Side-chain swaps in a nanobody designed against HypA

The target was the hydrogenase maturation factor HypA from Mucispirillum. The site comprised one face of a helix and a neighboring β-strand, which offered both side chains to pack against and backbone groups for hydrogen bonding.

Target sequence: MHETGIAQSILDIALKTAEENGAKKINNVGVRIGKMSAVDEASLRFAFDALKAGTIAENSEFEYMEVALTGRCEECGNESELDGYFVLCPKCSSGRVKILTGSELEVAYIDVD

Starting nanobody sequence: QVQLVESGGGSVQAGGSLRLSCAASGRTSSILQMAWFRQAPGKERENVAVIILIGGTTYYAESVKGRFTISRDNAKNTVYLQMNSLKPEDTAVYYCAAAHGIWLSRPSAEDYAYWGQGTQVTVSS

Predicted structure:
Amino acid sequence: MHETGIAQSILDIALKTAEENGAKKINNVGVRIGKMSAVDEASLRFAFDALKAGTIAENSEFEYMEVALTGRCEECGNESELDGYFVLCPKCSSGRVKILTGSELEVAYIDVD
Amino acid sequence: QVQLVESGGGSVQAGGSLRLSCAASGRTSSILQMAWFRQAPGKERENVAVIILIGGTTYYAESVKGRFTISRDNAKNTVYLQMNSLKPEDTAVYYCAAAHGIWLSRPSAEDYAYWGQGTQVTVSS
Repeated sequence: MHETGIAQSILDIALKTAEENGAKKINNVGVRIGKMSAVDEASLRFAFDALKAGTIAENSEFEYMEVALTGRCEECGNESELDGYFVLCPKCSSGRVKILTGSELEVAYIDVD
Repeated sequence: QVQLVESGGGSVQAGGSLRLSCAASGRTSSILQMAWFRQAPGKERENVAVIILIGGTTYYAESVKGRFTISRDNAKNTVYLQMNSLKPEDTAVYYCAAAHGIWLSRPSAEDYAYWGQGTQVTVSS
């Protein structure tokens, strides 16, 4: 997945939301990115900074909000934060874990004038 | 920083109406979104209605659509919840909440920075 394409989608959503609400300037764009998304924060930020030029977001601050990987074990019912790509229940070591969070890729909020 | 004070709760018979108010004070200049939540005994807190203050866009939980109306006054960060055709299932503590910015998805309780103390609404059969 290319961070430039993701950054363009974020910007498009932010601009549309601002226009729909009659806003004249975007001061902040907050994004919610799940740990499993494999998005590189620095690359995403760099792409967004390049794309925002000439728009009402050109002076905006970019907030990257990582969402932890969490799941529920289907064997023992334990809910917990999980670590890495090898998803095992930390209580019983089962591989039968349902992912609850960590796949997010969304614009969470904008701050506008 | 920001204080929220709810008022207007009370007891009413089913089919009745109540109007809740939430007055925001303090450093309110960056509050762009306010909401009502409710929590019934033994239940999780749930969103009831949301208003985006800059444009007046509103959203409602499916269970209250057509019966409840969220609104604001022009001069103050004061938000109202008009509750009509009340049902016993609407019995709960109602909370006002406020957030900085415009939140694009219906945000969870965690996304609101400020909360009121709550006001009890009781609807009897």

Residues are numbered sequentially along each chain, without an antibody scheme. All structures and effects came from comparing computer predictions of the interface, and none was measured.

At the start, the binder engaged the site through CDR3. Its Ile102 and Leu104 formed backbone hydrogen bonds with target Ile110 and Ala108, respectively. Ile102 also rested on target Asn21, and Leu104 on target Thr17, Val107, Ala108 and Tyr109. Binder Trp103 covered target Ala108 and Tyr109, and binder Asp111 formed a salt bridge with target Arg32.

Step 1. There was reason to expect that L32W+I54L made binding stronger, and the pair was kept. In CDR1, Leu32 had grazed target Asp111 and Val112, whereas tryptophan found no lasting partner. In CDR2, residue 54 traded faint contacts with target Asn21, Val112 and Asp113 for one with Thr17. Binder Arg106 gained a backbone hydrogen bond to target Arg32, while binder Leu104 left Thr17. These contacts did not clearly explain the gain.

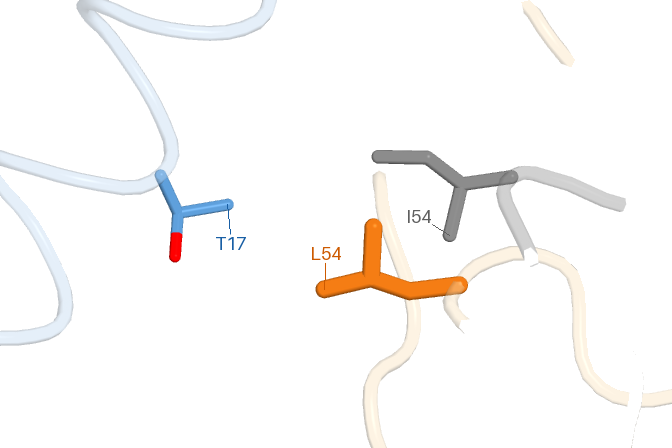
I54L near target Thr17, with the old binder laid onto the new pose; close-ups show the old side chain gray, the new one orange and target residues blue. Dashes in these pictures mark polar contacts in a single prediction; the description keeps to bonds found in a majority of the models.

Step 2. Applied to this binder, G101I was predicted to be strongly detrimental and was dropped. The CDR3 glycine had lain lightly against target Ile110 and Asp111; with isoleucine, the binder could not be placed reliably. A branched side chain may have been hard to accommodate in the loop as it then stood.

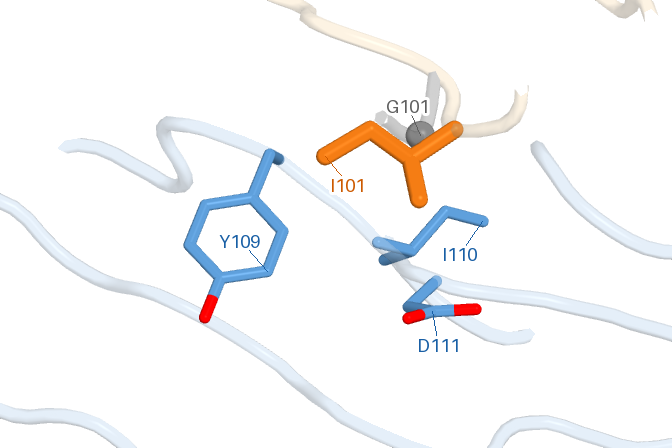
G101I beside target Tyr109, Ile110 and Asp111.

Step 3. On the computed evidence, W103F was a large loss for binding and was not kept. Trp103 had covered target Ala108 and Tyr109, and the phenylalanine variant yielded no dependable complex. This version of the interface seemed to need the broader indole surface.

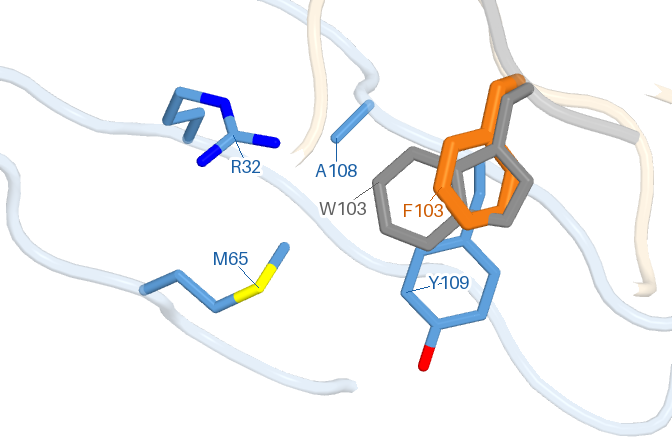
W103F with target Arg32, Met65, Ala108 and Tyr109.

Step 4. Variant L54Y showed a gain in predicted affinity and became the best design so far. Leucine had only brushed target Thr17, whereas tyrosine packed against it and hydrogen-bonded to target Glu20. A ring tipped with a hydroxyl probably suited this partly polar helix face, where it could reach residues one turn apart.

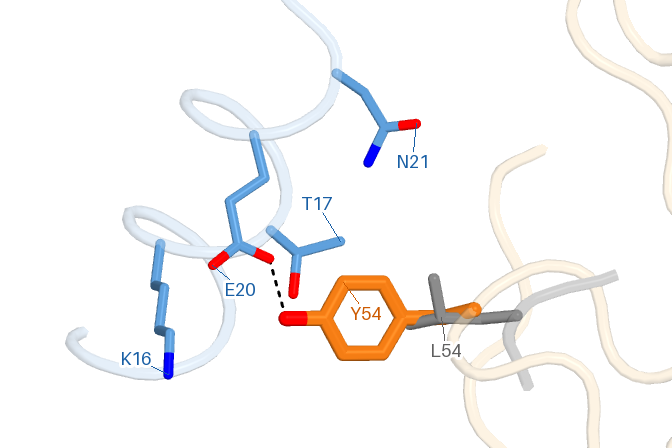
L54Y with target Lys16, Thr17, Glu20 and Asn21.

Step 5. For T57I+G101I, the prediction was strongly unfavorable, and both were discarded. Residue 57, previously without a partner, just reached target Glu20 and Asn21. Ile101 packed against target Tyr109 and Asp111, and binder Trp32 settled onto target Asn21, Ala23 and Val112. However, binder Tyr54 lost its hold on Thr17 and Glu20, and binder His100 lost a hydrogen bond to target Asp111. The added packing apparently did not compensate.

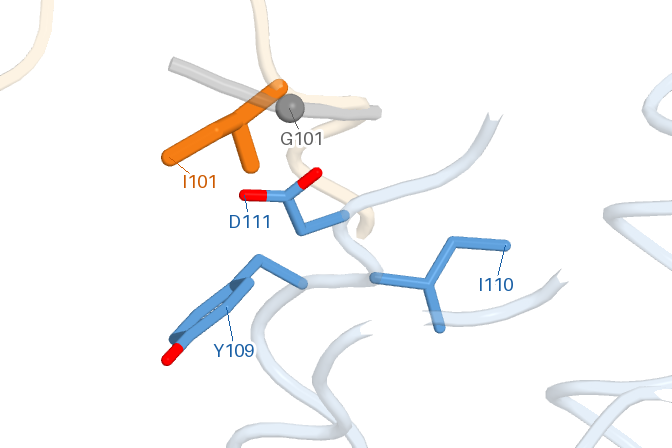
G101I against target Tyr109, Ile110 and Asp111.

Step 6. There was reason to expect much weaker binding from W103F+S108G, which was set aside. Phenylalanine retained target Tyr109 but gave up target Ala108, and glycine removed the serine's marginal contact with target Arg32. Binder Trp32 gained target Ala23 and Val112, and binder Leu104 regained target Thr17. The same Tyr54 and His100 contacts disappeared as in step 5, which may have contributed.

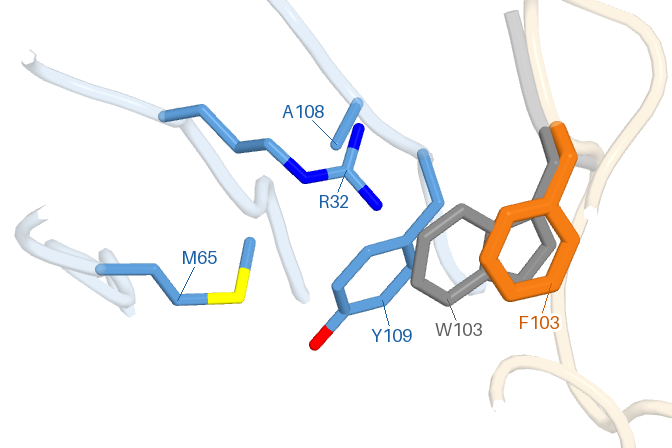
W103F among target Arg32, Met65, Ala108 and Tyr109.

Step 7. Applied alone to the binder now carrying Tyr54, W103F was predicted to be very harmful, so the step 4 design stood. Without the indole over target Ala108 and Tyr109, no trustworthy arrangement emerged. The better helix contact had evidently not made tryptophan dispensable.

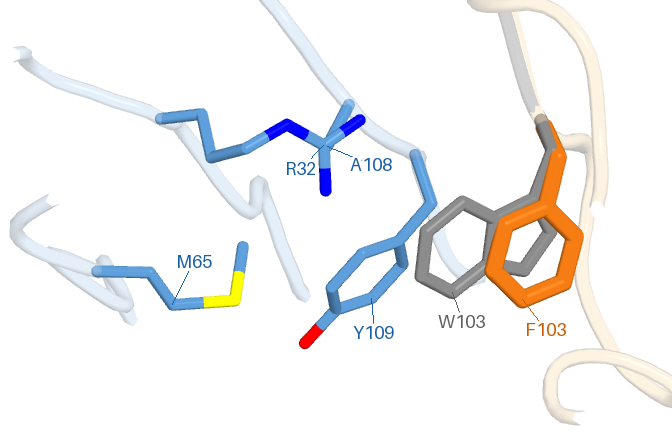
W103F near target Ala108 and Tyr109, with Arg32 and Met65 also drawn.

Step 8. As modelled, H100F+I102L was a heavy loss for binding and was rejected. His100 had packed against and hydrogen-bonded to target Asp111, while Ile102 lay among target Asn21, Ile110 and Val112. The variant's placement was uncertain. Removing a polar partner for the carboxylate or moving the aliphatic branch point could each have been responsible.

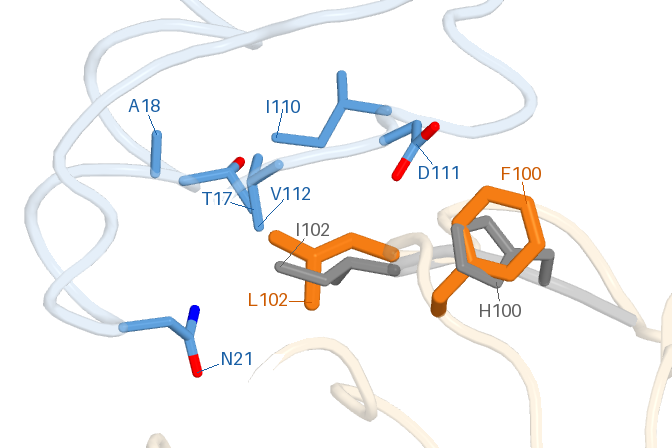
H100F+I102L with target Thr17, Ala18, Asn21, Ile110, Asp111 and Val112.

Step 9. Variant I52H+W103F+S105G showed a gain in computed affinity, and all three swaps were carried forward. The binder shifted on the target. His52 grazed target Asn21 where isoleucine had made no lasting contact, Phe103 kept only target Tyr109, and Gly105 surrendered the serine's hydrogen bonds to target Arg32 and Glu106. Binder Trp32 gained target Asn21, Ala23 and Val112, while the Tyr54 and His100 contacts lost in step 5 vanished again. A similar exchange had accompanied losses in steps 5 and 6, so it could not alone explain the gain. His52 or the more flexible Gly105 may have allowed a fit in which phenylalanine sufficed.

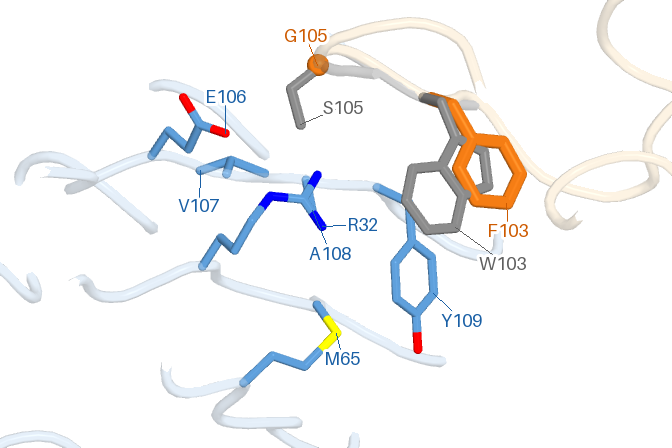
W103F+S105G with target Arg32, Met65 and Glu106 through Tyr109.

Step 10. For the reversion W32L, the prediction was highly unfavorable, and tryptophan stayed. Its rings had spanned target Asn21, Ala23, Val112 and Asp113, whereas leucine left the complex poorly defined. A residue with no steady contact in step 1 had apparently become an anchor, bridging a patch too wide for leucine.

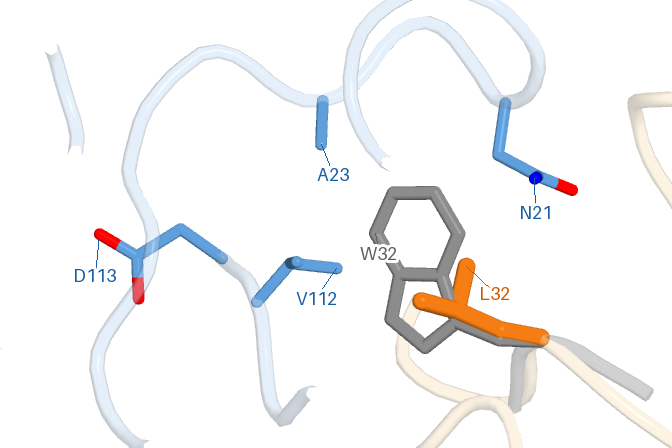
W32L with target Asn21, Ala23, Val112 and Asp113.

Step 11. Y54L+T57I was expected to make binding far weaker and was not adopted. Tyr54 by then rested on target Asn21, and Thr57 had no regular partner. The variant had no reliable position on the target. Loss of the ring was a plausible cause, but Ile57 had also appeared in the loss at step 5, and neither swap was isolated here.

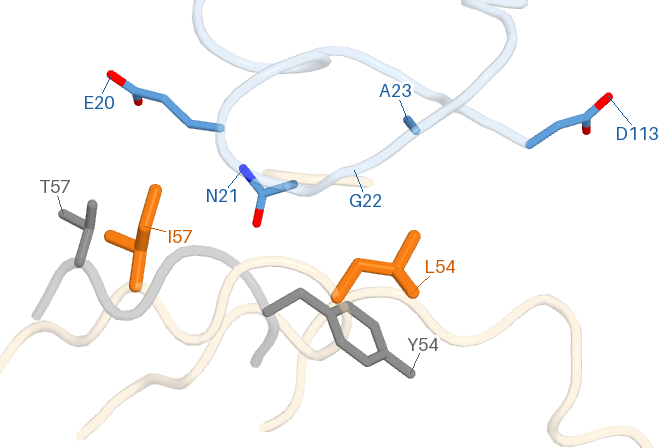
Y54L+T57I with target Glu20 through Ala23 and Asp113.

Step 12. Applied to the best design so far, Y54L+G55I was predicted to be severely detrimental and was dropped. Both original residues had engaged target Asn21, Tyr54 by packing and Gly55 through a backbone hydrogen bond. No convincing complex remained. Isoleucine may have obstructed that close backbone approach, although losing the tyrosine could also have mattered.

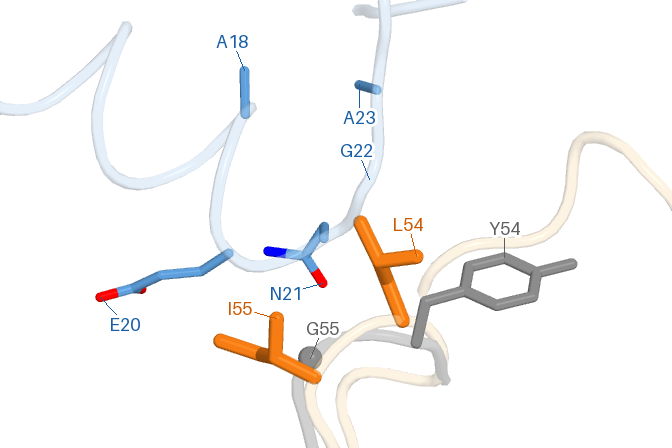
Y54L+G55I laid onto the earlier design's pose, with target Ala18 and Glu20 through Ala23.

Step 13. On the computed evidence, G101I+R106L was a gain for binding, and both were kept. Glycine had scarcely reached target Ile110, whereas isoleucine packed against target Tyr109 and Asp111. Binder Leu104 gained Tyr109 as well, and binder Ile102 lost target Thr17. Binder residue 106 had no stable contact before or after. The shift in step 9 may have made room for the isoleucine disfavored earlier, but an indirect contribution from R106L could not be excluded.

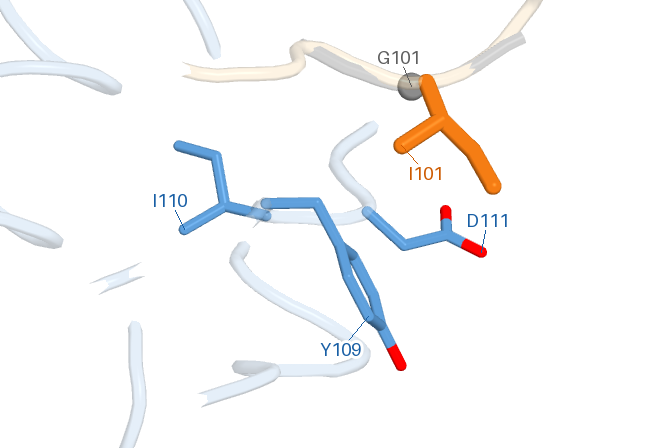
G101I alongside target Tyr109, Ile110 and Asp111.

Step 14. Variant Y54K+I101K+L104M showed essentially no change in predicted affinity, so the step 13 design stood. Lys54 still packed against target Asn21, and Lys101 against target Tyr109 and Asp111. Met104 kept target Val107 and the backbone bond to Ala108, while exchanging Tyr109 for Thr17. The hydrocarbon stems of the lysines probably supplied much of the former packing, though opposing effects might have cancelled.

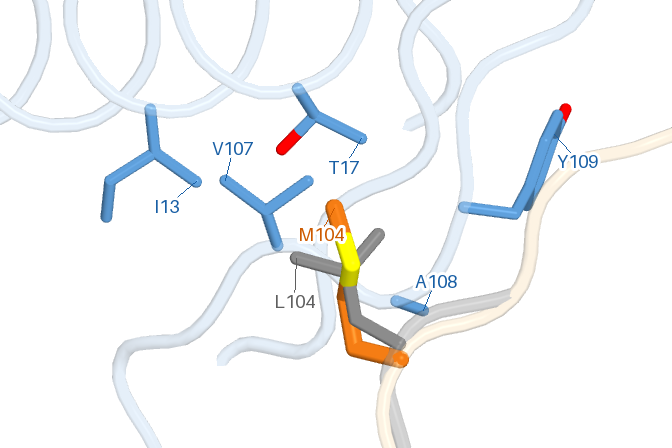
L104M with target Ile13, Thr17, Val107, Ala108 and Tyr109.

Step 15. For G55V+L104P, the prediction was sharply unfavorable, and the pair was discarded. Both original residues had made backbone hydrogen bonds, Gly55 to target Asn21 and Leu104 to target Ala108, and the variant could not be placed with confidence. Proline lacks an amide hydrogen and probably disrupted the strand pairing, while valine may have crowded the helix.

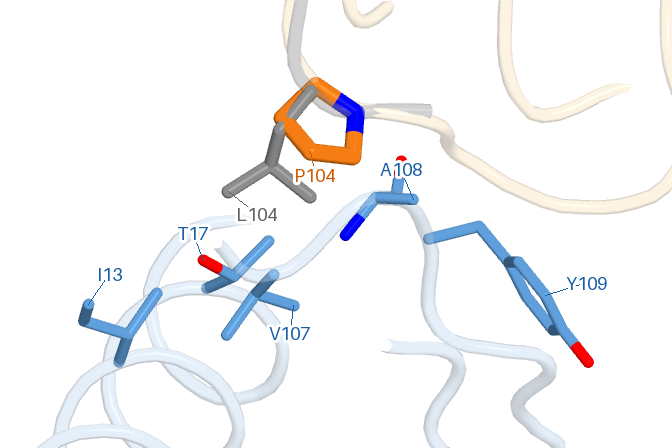
L104P laid onto the earlier design's pose, with target Ile13, Thr17 and Val107 through Tyr109.

Step 16. There was reason to expect that G55K+I102K made binding much weaker, and neither was kept. Gly55 had bonded to target Asn21, and Ile102 had nestled among target Asn21, Ile110 and Val112. The lysine variant gave no dependable complex. A charge in that largely nonpolar spot, a long side chain at position 55, or both could have accounted for this.

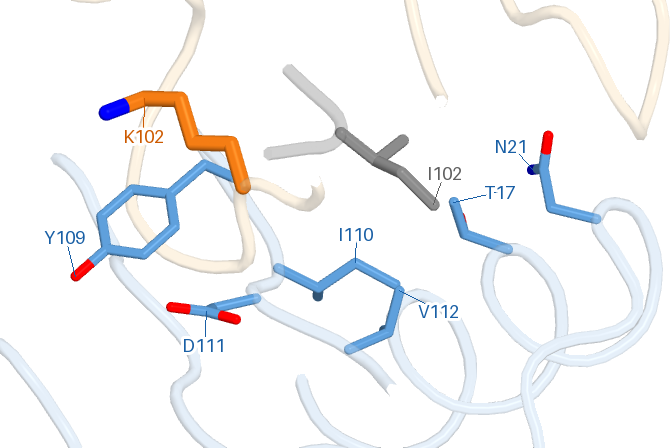
I102K laid onto the earlier design's pose, with target Thr17, Asn21 and Tyr109 through Val112.

The best design overall came from step 13 and carried L32W+I52H+I54Y+G101I+W103F+S105G+R106L. It was predicted to bind far better than the starting nanobody, with a confidently modelled interface.

Final sequence: QVQLVESGGGSVQAGGSLRLSCAASGRTSSIWQMAWFRQAPGKERENVAVIHLYGGTTYYAESVKGRFTISRDNAKNTVYLQMNSLKPEDTAVYYCAAAHIIFLGLPSAEDYAYWGQGTQVTVSS

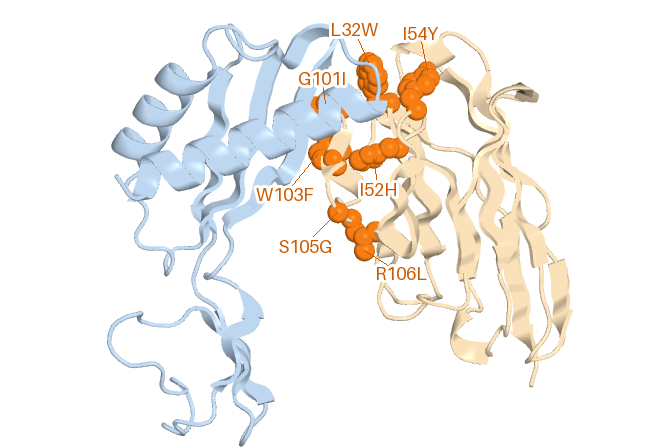
The whole final complex, with the target pale blue, the binder pale orange and side chains that differ from the start as orange spheres.

Against this site, the predictions favored a CDR3 paired with the target strand, through backbone bonds from binder positions 102 and 104 to target Ile110 and Ala108. They favored isoleucine at 102 and leucine at 104, where methionine also appeared acceptable. Target Tyr109 was covered by an aromatic residue at binder position 103 and a side chain with hydrocarbon surface at 101. Phe103 and Ile101 succeeded only with His52 and Gly105 present; in the earlier designs, tryptophan and glycine were preferred.

Around target Asn21, the predictions favored a broad tryptophan at binder position 32, a packing residue such as tyrosine at 54, and glycine at 55. They argued directly against shrinking Trp32 to leucine once it was engaged. From combined swaps only, they also argued against bulk at 55, leucine or lysine at 102, and proline at 104.